Single-residue changes in a minibinder against a ThiS family protein

The target is a ThiS family protein from Planctomycetota.

Target sequence: MHPSPARVNESTGDLQVLVFGPQAHSVGTDRLHIADVHVPITASSLLSKISDAYPDLAASIGLSRIAINHQFAAPEQLISLDDEIALVGLISGG

Starting binder sequence: SPSERARLLVIVLVSLAEIIISAIEKAEAAGDSAAKIENLRQYLRVFKGLLQQLYDDMEKANALPVLSPDERRKMEDIIALPN

In silico complex, binder last:
């Protein structure tokens, strides 16, 4: 049995993702819960986990962006457990 | 175009912020809990930050003129709200 080597700030926990407007109405809540996430995780990977956990959002995920600590995140940007995370969907579909 | 996508994003963010502002006003009028009102204010701070970021980026790119005067004014008004 191999011990897991310590790596840069890796941990597991639940993420809460703020959601708004039509997406919040679609899922019936303004706070999504993504359980047992291995962090750090990229914004793009989190979008995929949200789509998997909340199928009612799957159609809009491709037009959505992750915001980390009040700023839009690049797809490769890393998220840790202490970050404030929001999902923002485009109303126009543009 | 990148400028048209930025304008559409401004419109979306302003619309969502206005919904949150209205929700705060309704919650205050209804005497809702301080915790509910603080949750709504947390949401407003998210949109204020995102609009500030977008404004700064558009200003650097000389893209602010793609916004109508009313669109820009609404954006600026939300950014200026107290936290």
């Amino acid at each position: 049995m191999h011990p897991s080597p310590a790596r840069v700030n890796e941990s597991t926990g639940d993420l809460q993702v703020l959601v708004f407007g039509p997406q919040a109405h679609s899922v019936g809540t303004d706070r999504l819960h993504i359980a047992d996430v291995h962090v750090p995780i990229t914004a793009s990977s989190l979008l995929s986990k949200i789509s998997d956990a909340y199928p009612d959002l799957a159609a809009s995920i491709g037009l959505s962006r992750i915001a980390i600590n009040h700023q839009f995140a690049a797809p490769e940007q890393l998220i840790s457990l202490d970050d404030e995370i929001a999902l923002v969907g485009l109303i126009s579909g543009g | 175009s990148p400028s048209e996508r930025a304008r559409l994003l401004v419109i979306v963010l302003v619309s969502l912020a206005e919904i949150i502002i209205s929700a705060i006003e309704k919650a205050e009028a209804a005497g809702d809990s301080a915790a509910k009102i603080e949750n709504l204010r947390q949401y407003l701070r998210v949109f204020k930050g995102l609009l500030q970021q977008l404004y700064d980026d558009m200003e650097k790119a000389n893209a602010l003129p793609v916004l109508s005067p009313d669109e820009r004014r609404k954006m600026e008004d939300i950014i200026a709200l107290p936290n």

All structures here are modeled, and every effect on binding is a prediction drawn from them, not a measurement.

Trial 1 makes V46A in helix 2 of the starting design, which serves as the template until a variant outranks it. The change is predicted to be deleterious. In the template, the binder's Val46 rests against His70 of the target. The variant cannot be placed reliably on the target, so its contacts are unknown, but alanine lacks both methyl branches of valine and may leave this spot underfilled. Valine is retained.

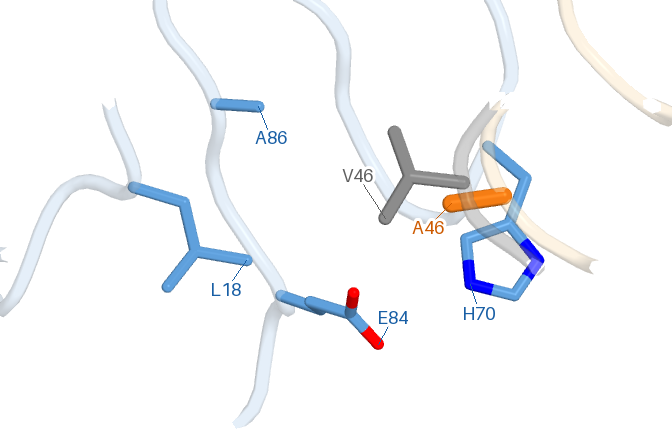
Close-up of V46A, with the old side chain in gray, the new one in orange, and target residues Leu18, His70, Glu84 and Ala86 in blue. Throughout, dashed lines are the polar contacts of just the one model drawn; a bond that most other predictions lack is treated as absent in the text.

In trial 2, V46Y puts a large aromatic residue at the same position, and the calculation disfavors it. No dependable model shows what becomes of the contact with target His70. Since a smaller and a larger residue both rank below valine, the space here may suit only a narrow range of shapes.

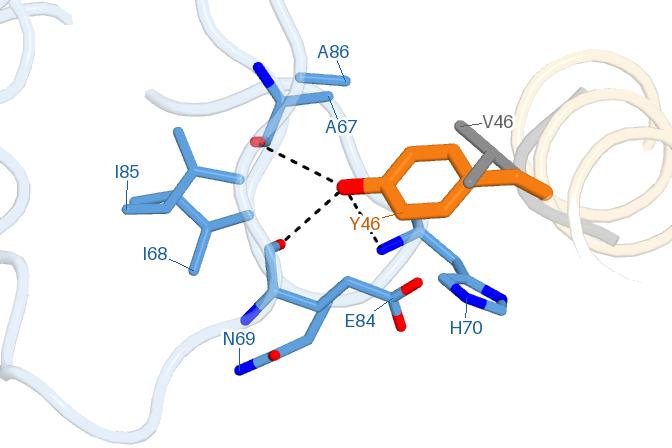
The V46Y change beside target residues including Ala67, His70, Glu84 and Ala86.

Trial 3 tests L50H, one turn further along helix 2, and is predicted to be strongly deleterious. The binder's Leu50 lies against target Ala67, His70, Gln71 and Phe72, and its backbone forms a hydrogen bond with the backbone of His70. The binding geometry of the variant is uncertain. A flat, polar imidazole is probably a poor substitute for a branched hydrocarbon in such close surroundings, and the template keeps leucine.

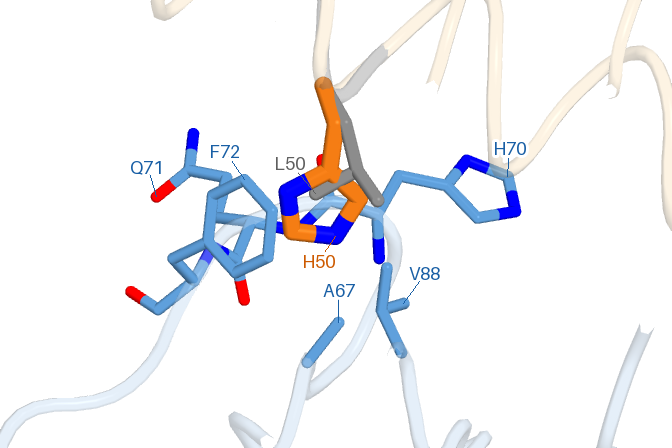
The L50H variant laid onto the template's pose, with target Ala67, His70, Gln71, Phe72 and Val88.

Trial 4 moves to helix 1 with L13F, which is strongly disfavored. Leu13 of the template sits against target Phe72. Two phenyl rings can interact favorably, but only with suitable spacing and orientation, and the calculation finds no convincing arrangement for this complex. Because the position stays hydrophobic, the likely problem is the bulk or rigidity of the ring.

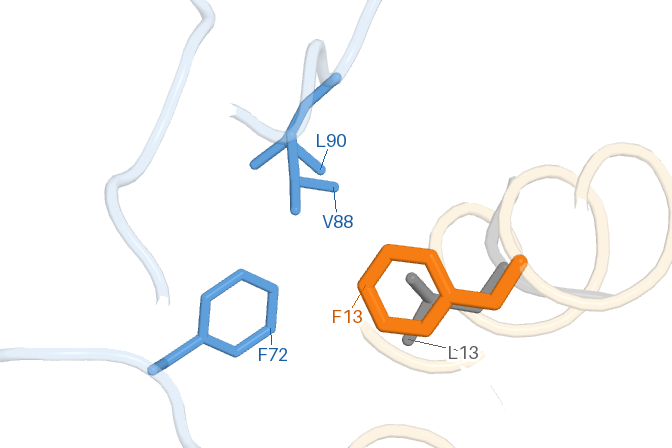
The L13F change with target Phe72, Val88 and Leu90.

For V46Q, in trial 5, the calculation predicts a strongly deleterious effect. The compact valine next to target His70 gives way to a longer, flexible side chain ending in an amide, whose contacts cannot be assigned. Glutamine fares worse than alanine or tyrosine, perhaps because it combines a mismatch in shape with the cost of stripping water from a polar group.

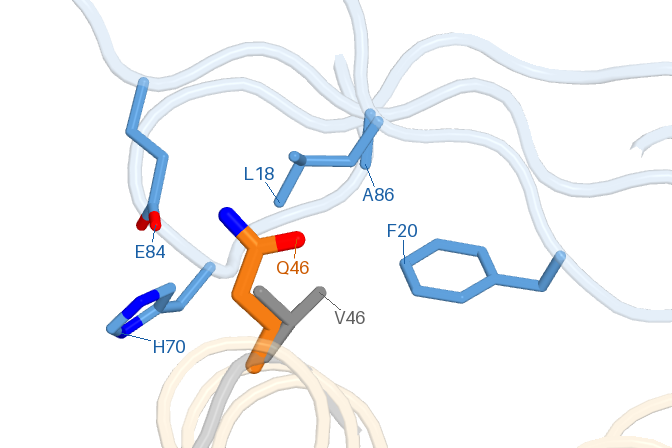
The V46Q variant superimposed on the template's pose, with target Leu18, Phe20, His70, Glu84 and Ala86.

Trial 6 introduces Q42E in helix 2 and is disfavored. The template's Gln42 hydrogen bonds to both Arg31 and Glu84 of the target, as an amide can by acting as acceptor and donor. Glutamate has nearly the same shape, but it loses the donor and carries a negative charge. Repulsion from Glu84 could outweigh any attraction to Arg31, although the variant's model is too uncertain to confirm this.

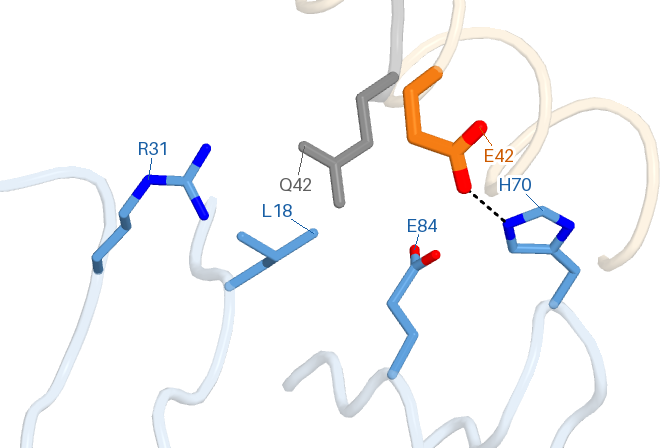
The Q42E change among target Leu18, Arg31, His70 and Glu84.

G49T, the helix 2 change in trial 7, is predicted to be deleterious. The binder's Gly49 only grazes target His70, and no trustworthy placement emerges for the threonine variant. A branched side chain might crowd the histidine where glycine leaves room, but so slight a contact does not settle the cause.

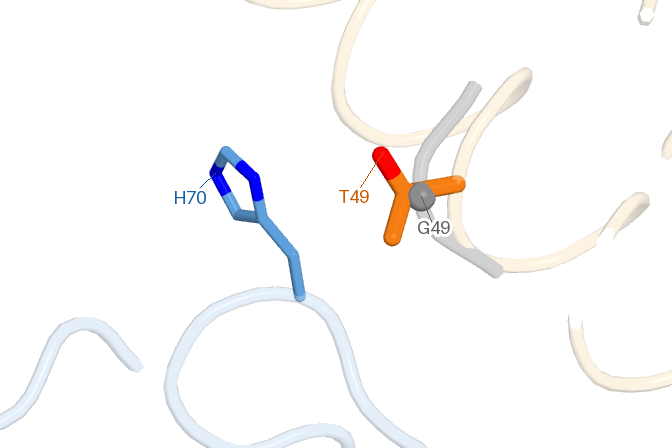
The G49T change next to target His70.

Trial 8 makes Y43V, also in helix 2, and the calculation disfavors the change. Tyr43 of the binder lies across target Leu18, Phe20 and Asp30 and forms a hydrogen bond with Asp30. The new contacts are undetermined. Valine is much shorter and has no polar side-chain group, so it presumably gives up both the hydrogen bond and part of the packing.

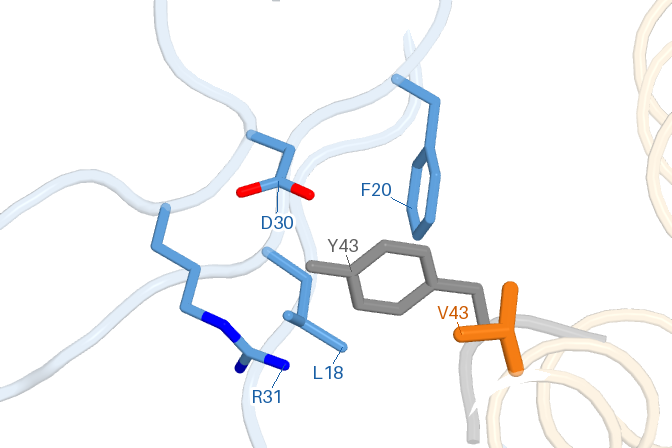
The Y43V change with target Leu18, Phe20, Asp30 and Arg31.

In trial 9, L50S is strongly disfavored. Although the variant yields no reliable complex, serine is unlikely to fill the space that leucine occupies among target Ala67, His70, Gln71 and Phe72. Both serine and histidine could in principle keep the backbone hydrogen bond, so their results suggest that the nonpolar leucine side chain is what seats this part of the helix.

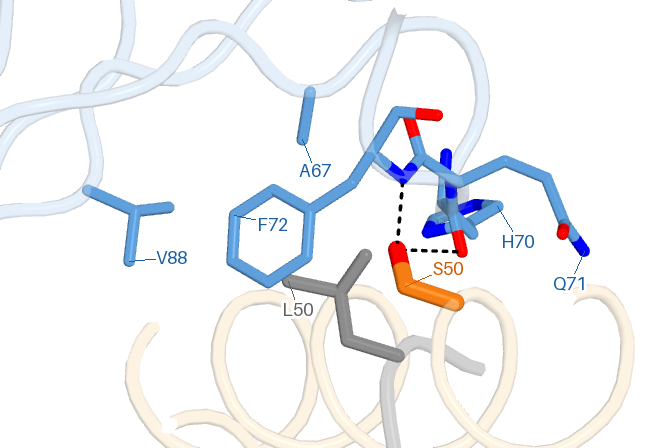
The L50S change among target Ala67, His70, Gln71, Phe72 and Val88.

Trial 10 tests V46T, with a deleterious predicted effect. Threonine closely matches the shape of the valine that meets target His70, with a hydroxyl in place of one methyl group. Its own contacts are unresolved, but the comparison suggests that polarity is costly here even when size is preserved. Together with alanine, tyrosine and glutamine, it points to a preference for a compact, branched hydrocarbon.

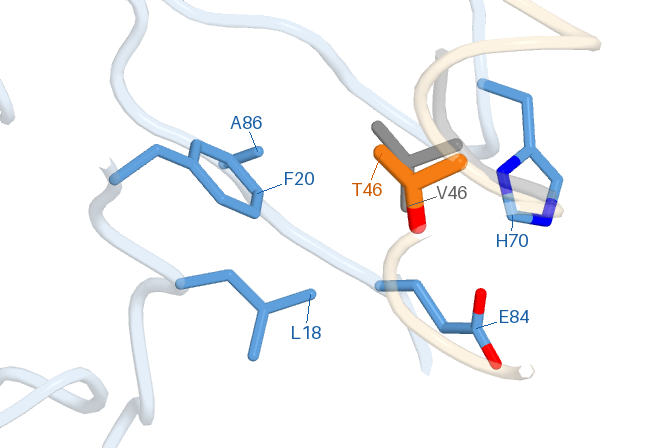
The V46T change with target Leu18, Phe20, His70, Glu84 and Ala86.

Trial 11 makes Q53I, further along helix 2, and is predicted to be strongly deleterious. The binder's Gln53 leans on target Gln71 and hydrogen bonds to the backbone of Phe72. An isoleucine side chain cannot form that bond, and its branching may also fit poorly. Either could account for the large penalty, as the modeling does not establish how this variant would sit.

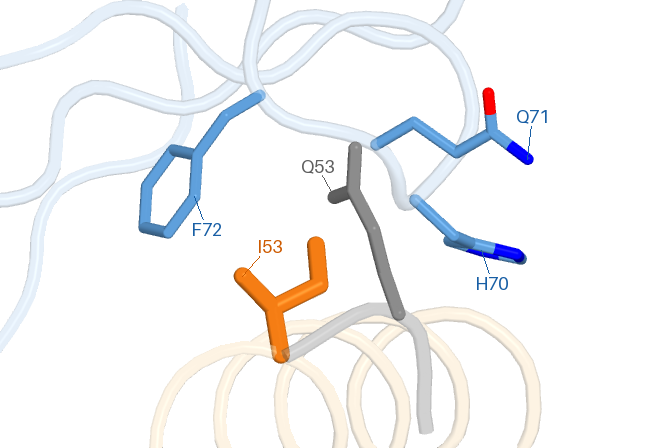
The Q53I change beside target His70, Gln71 and Phe72.

The change in trial 12 is R45Y in helix 2, which the calculation disfavors. Arg45 of the binder makes only marginal contact with target His70, and the tyrosine variant has no well-defined position on the target. The contacts do not explain this result.

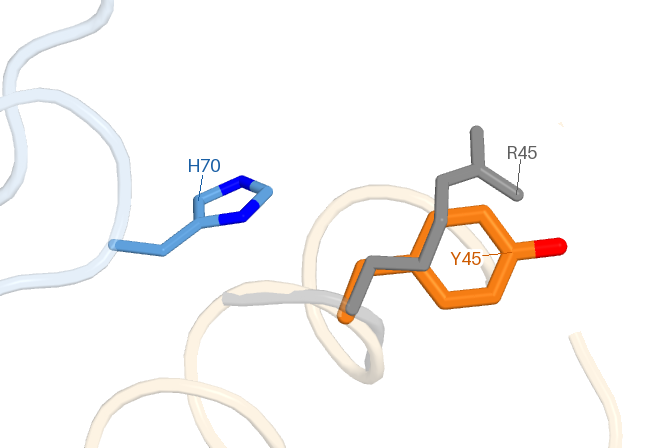
The R45Y change near target His70.

R45H follows in trial 13 and is predicted to be deleterious. Again there is no reliable model to compare with arginine's light touch on target His70. Both replacements exchange a flexible, charged, helix-favoring residue for a largely neutral ring, so the effect may lie in the binder's charge or helix stability. The starting design remains the template.

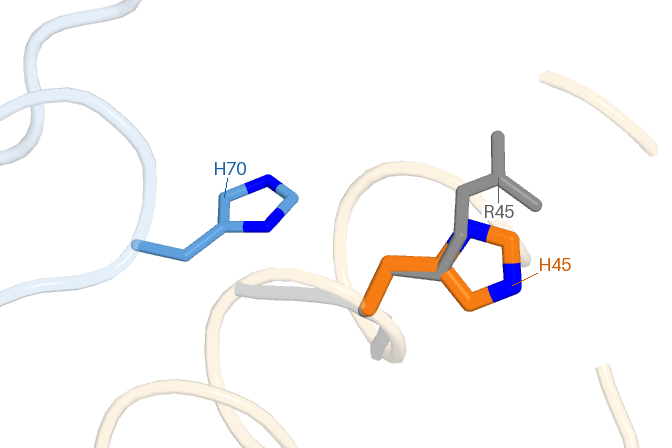
The R45H change near target His70.

Trial 14 makes N39D, early in helix 2, and the change is predicted to be neutral. The binder's Asn39 hydrogen bonds to target Arg31, and Asp39 forms a salt bridge with the same residue. The added attraction may be offset by the cost of desolvating the charges, or by the neighboring target Asp30. A salt bridge is therefore not automatically an improvement on a hydrogen bond, and the template keeps asparagine.

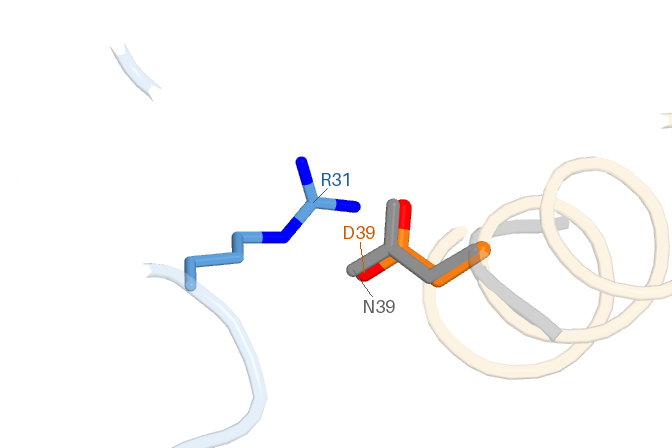
The N39D change with target Arg31.

In trial 15, L16Q in helix 1 is predicted to be strongly beneficial. The binder's Leu16 packs against target Phe20, whereas Gln16 only brushes it. Elsewhere, binder Leu50 gains contact with target Val88, and binder Val12 loses contact with target Ile91. These differences do not readily explain so large a gain. The binder may settle slightly differently, or a polar side chain may suit this spot beside the target's loops better than leucine does. The variant becomes the template.

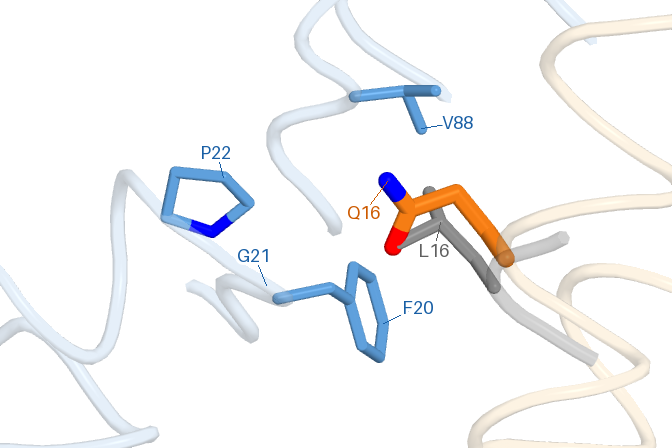
The L16Q change with target Phe20, Gly21, Pro22 and Val88.

Trial 16 adds Y43Q to this template and is favored by the calculation. In this background, binder Tyr43 contacts target Leu18, Phe20 and Asp30 but shows no hydrogen bond to Asp30. Gln43 keeps the packing against Phe20 and does form that bond, while binder Asn39 gains its own hydrogen bond to Asp30. Given the poorer result for valine on the starting design, reach and a hydrogen-bonding tip appear to matter more here than an aromatic ring. The template now carries both L16Q and Y43Q.

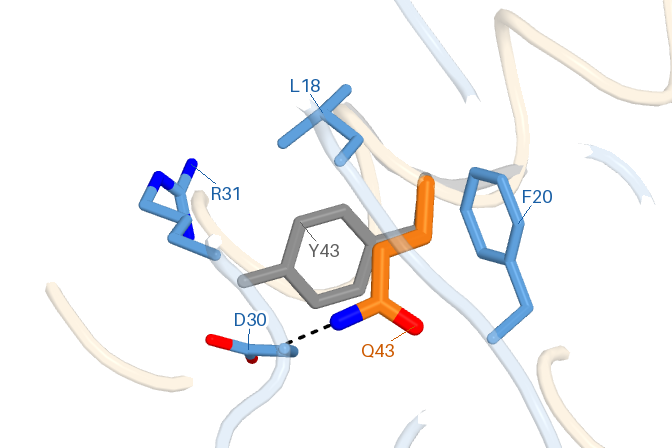
The Y43Q change with target Leu18, Phe20, Asp30 and Arg31.

Trial 17 makes Q16Y, and the predicted effect is beneficial. In the current template, binder Gln16 lies at the fringe of target Phe20, Gly21 and Pro22. Tyr16 packs against Phe20 and hydrogen bonds to the backbone of target Gly89, although binder Leu50 loses its contact with target Val88. Tyrosine seems to combine a packing surface, which leucine offers, with a polar end, which glutamine offers. The change is carried forward.

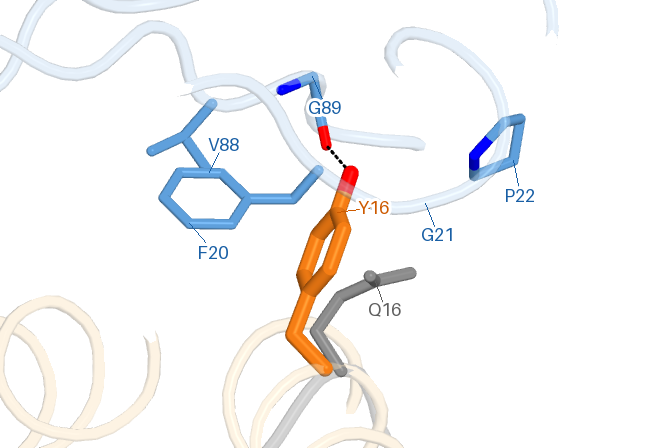
The Q16Y change with target Phe20, Gly21, Pro22, Val88 and Gly89.

The best design overall is the product of trial 17, which differs from the start by L16Y and Y43Q. It ranks far above the starting design, and its interface is predicted with confidence.

Final binder sequence: SPSERARLLVIVLVSYAEIIISAIEKAEAAGDSAAKIENLRQQLRVFKGLLQQLYDDMEKANALPVLSPDERRKMEDIIALPN

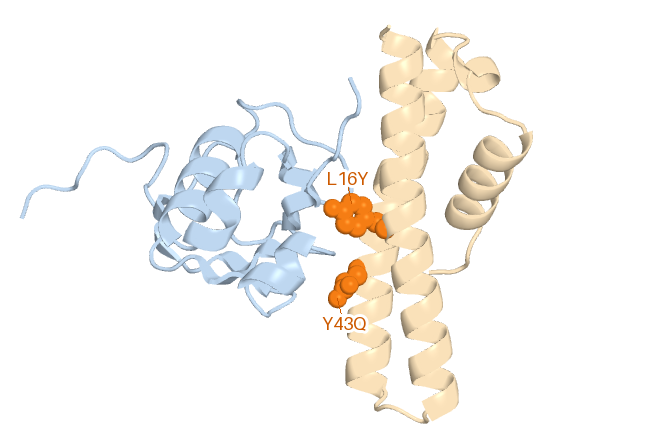
The whole final complex, with the target in pale blue, the binder in pale orange, and the side chains that differ from the start as orange spheres.

Against this target, the predictions favor a closely fitted hydrophobic center. On helix 1, binder Leu9 and Leu13 cover target Phe72, while Leu9 and Val12 meet target Leu90. On helix 2, binder Val46 now lies against target Phe20 and Ala86, and binder Phe47 against target Phe20 and Val88. Binder Leu50 packs with target Ala67, Gln71 and Phe72 and keeps its backbone bond to His70. Leucine at 13 and 50 and valine at 46 outrank every replacement tried. Positions 9, 12 and 47 are not varied, so their roles rest on modeled contacts alone.

Around that center, the predictions favor uncharged side chains that can form hydrogen bonds. Binder Tyr16 joins packing on target Phe20 to a bond with the Gly89 backbone. The binder's Asn39, Gln42 and Gln43 together engage target Asp30 and Arg31, with aspartate an equal alternative at 39, and binder Gln53 reaches the backbone of target Phe72. The calculations, made on the starting design, weigh most heavily against polar residues at 50, phenylalanine at 13, glutamine at 46 and isoleucine at 53. They also disfavor smaller, bulkier or more polar substitutes for Val46, a negative charge at 42, a short nonpolar residue at 43, tyrosine or histidine in place of Arg45, and threonine in place of Gly49.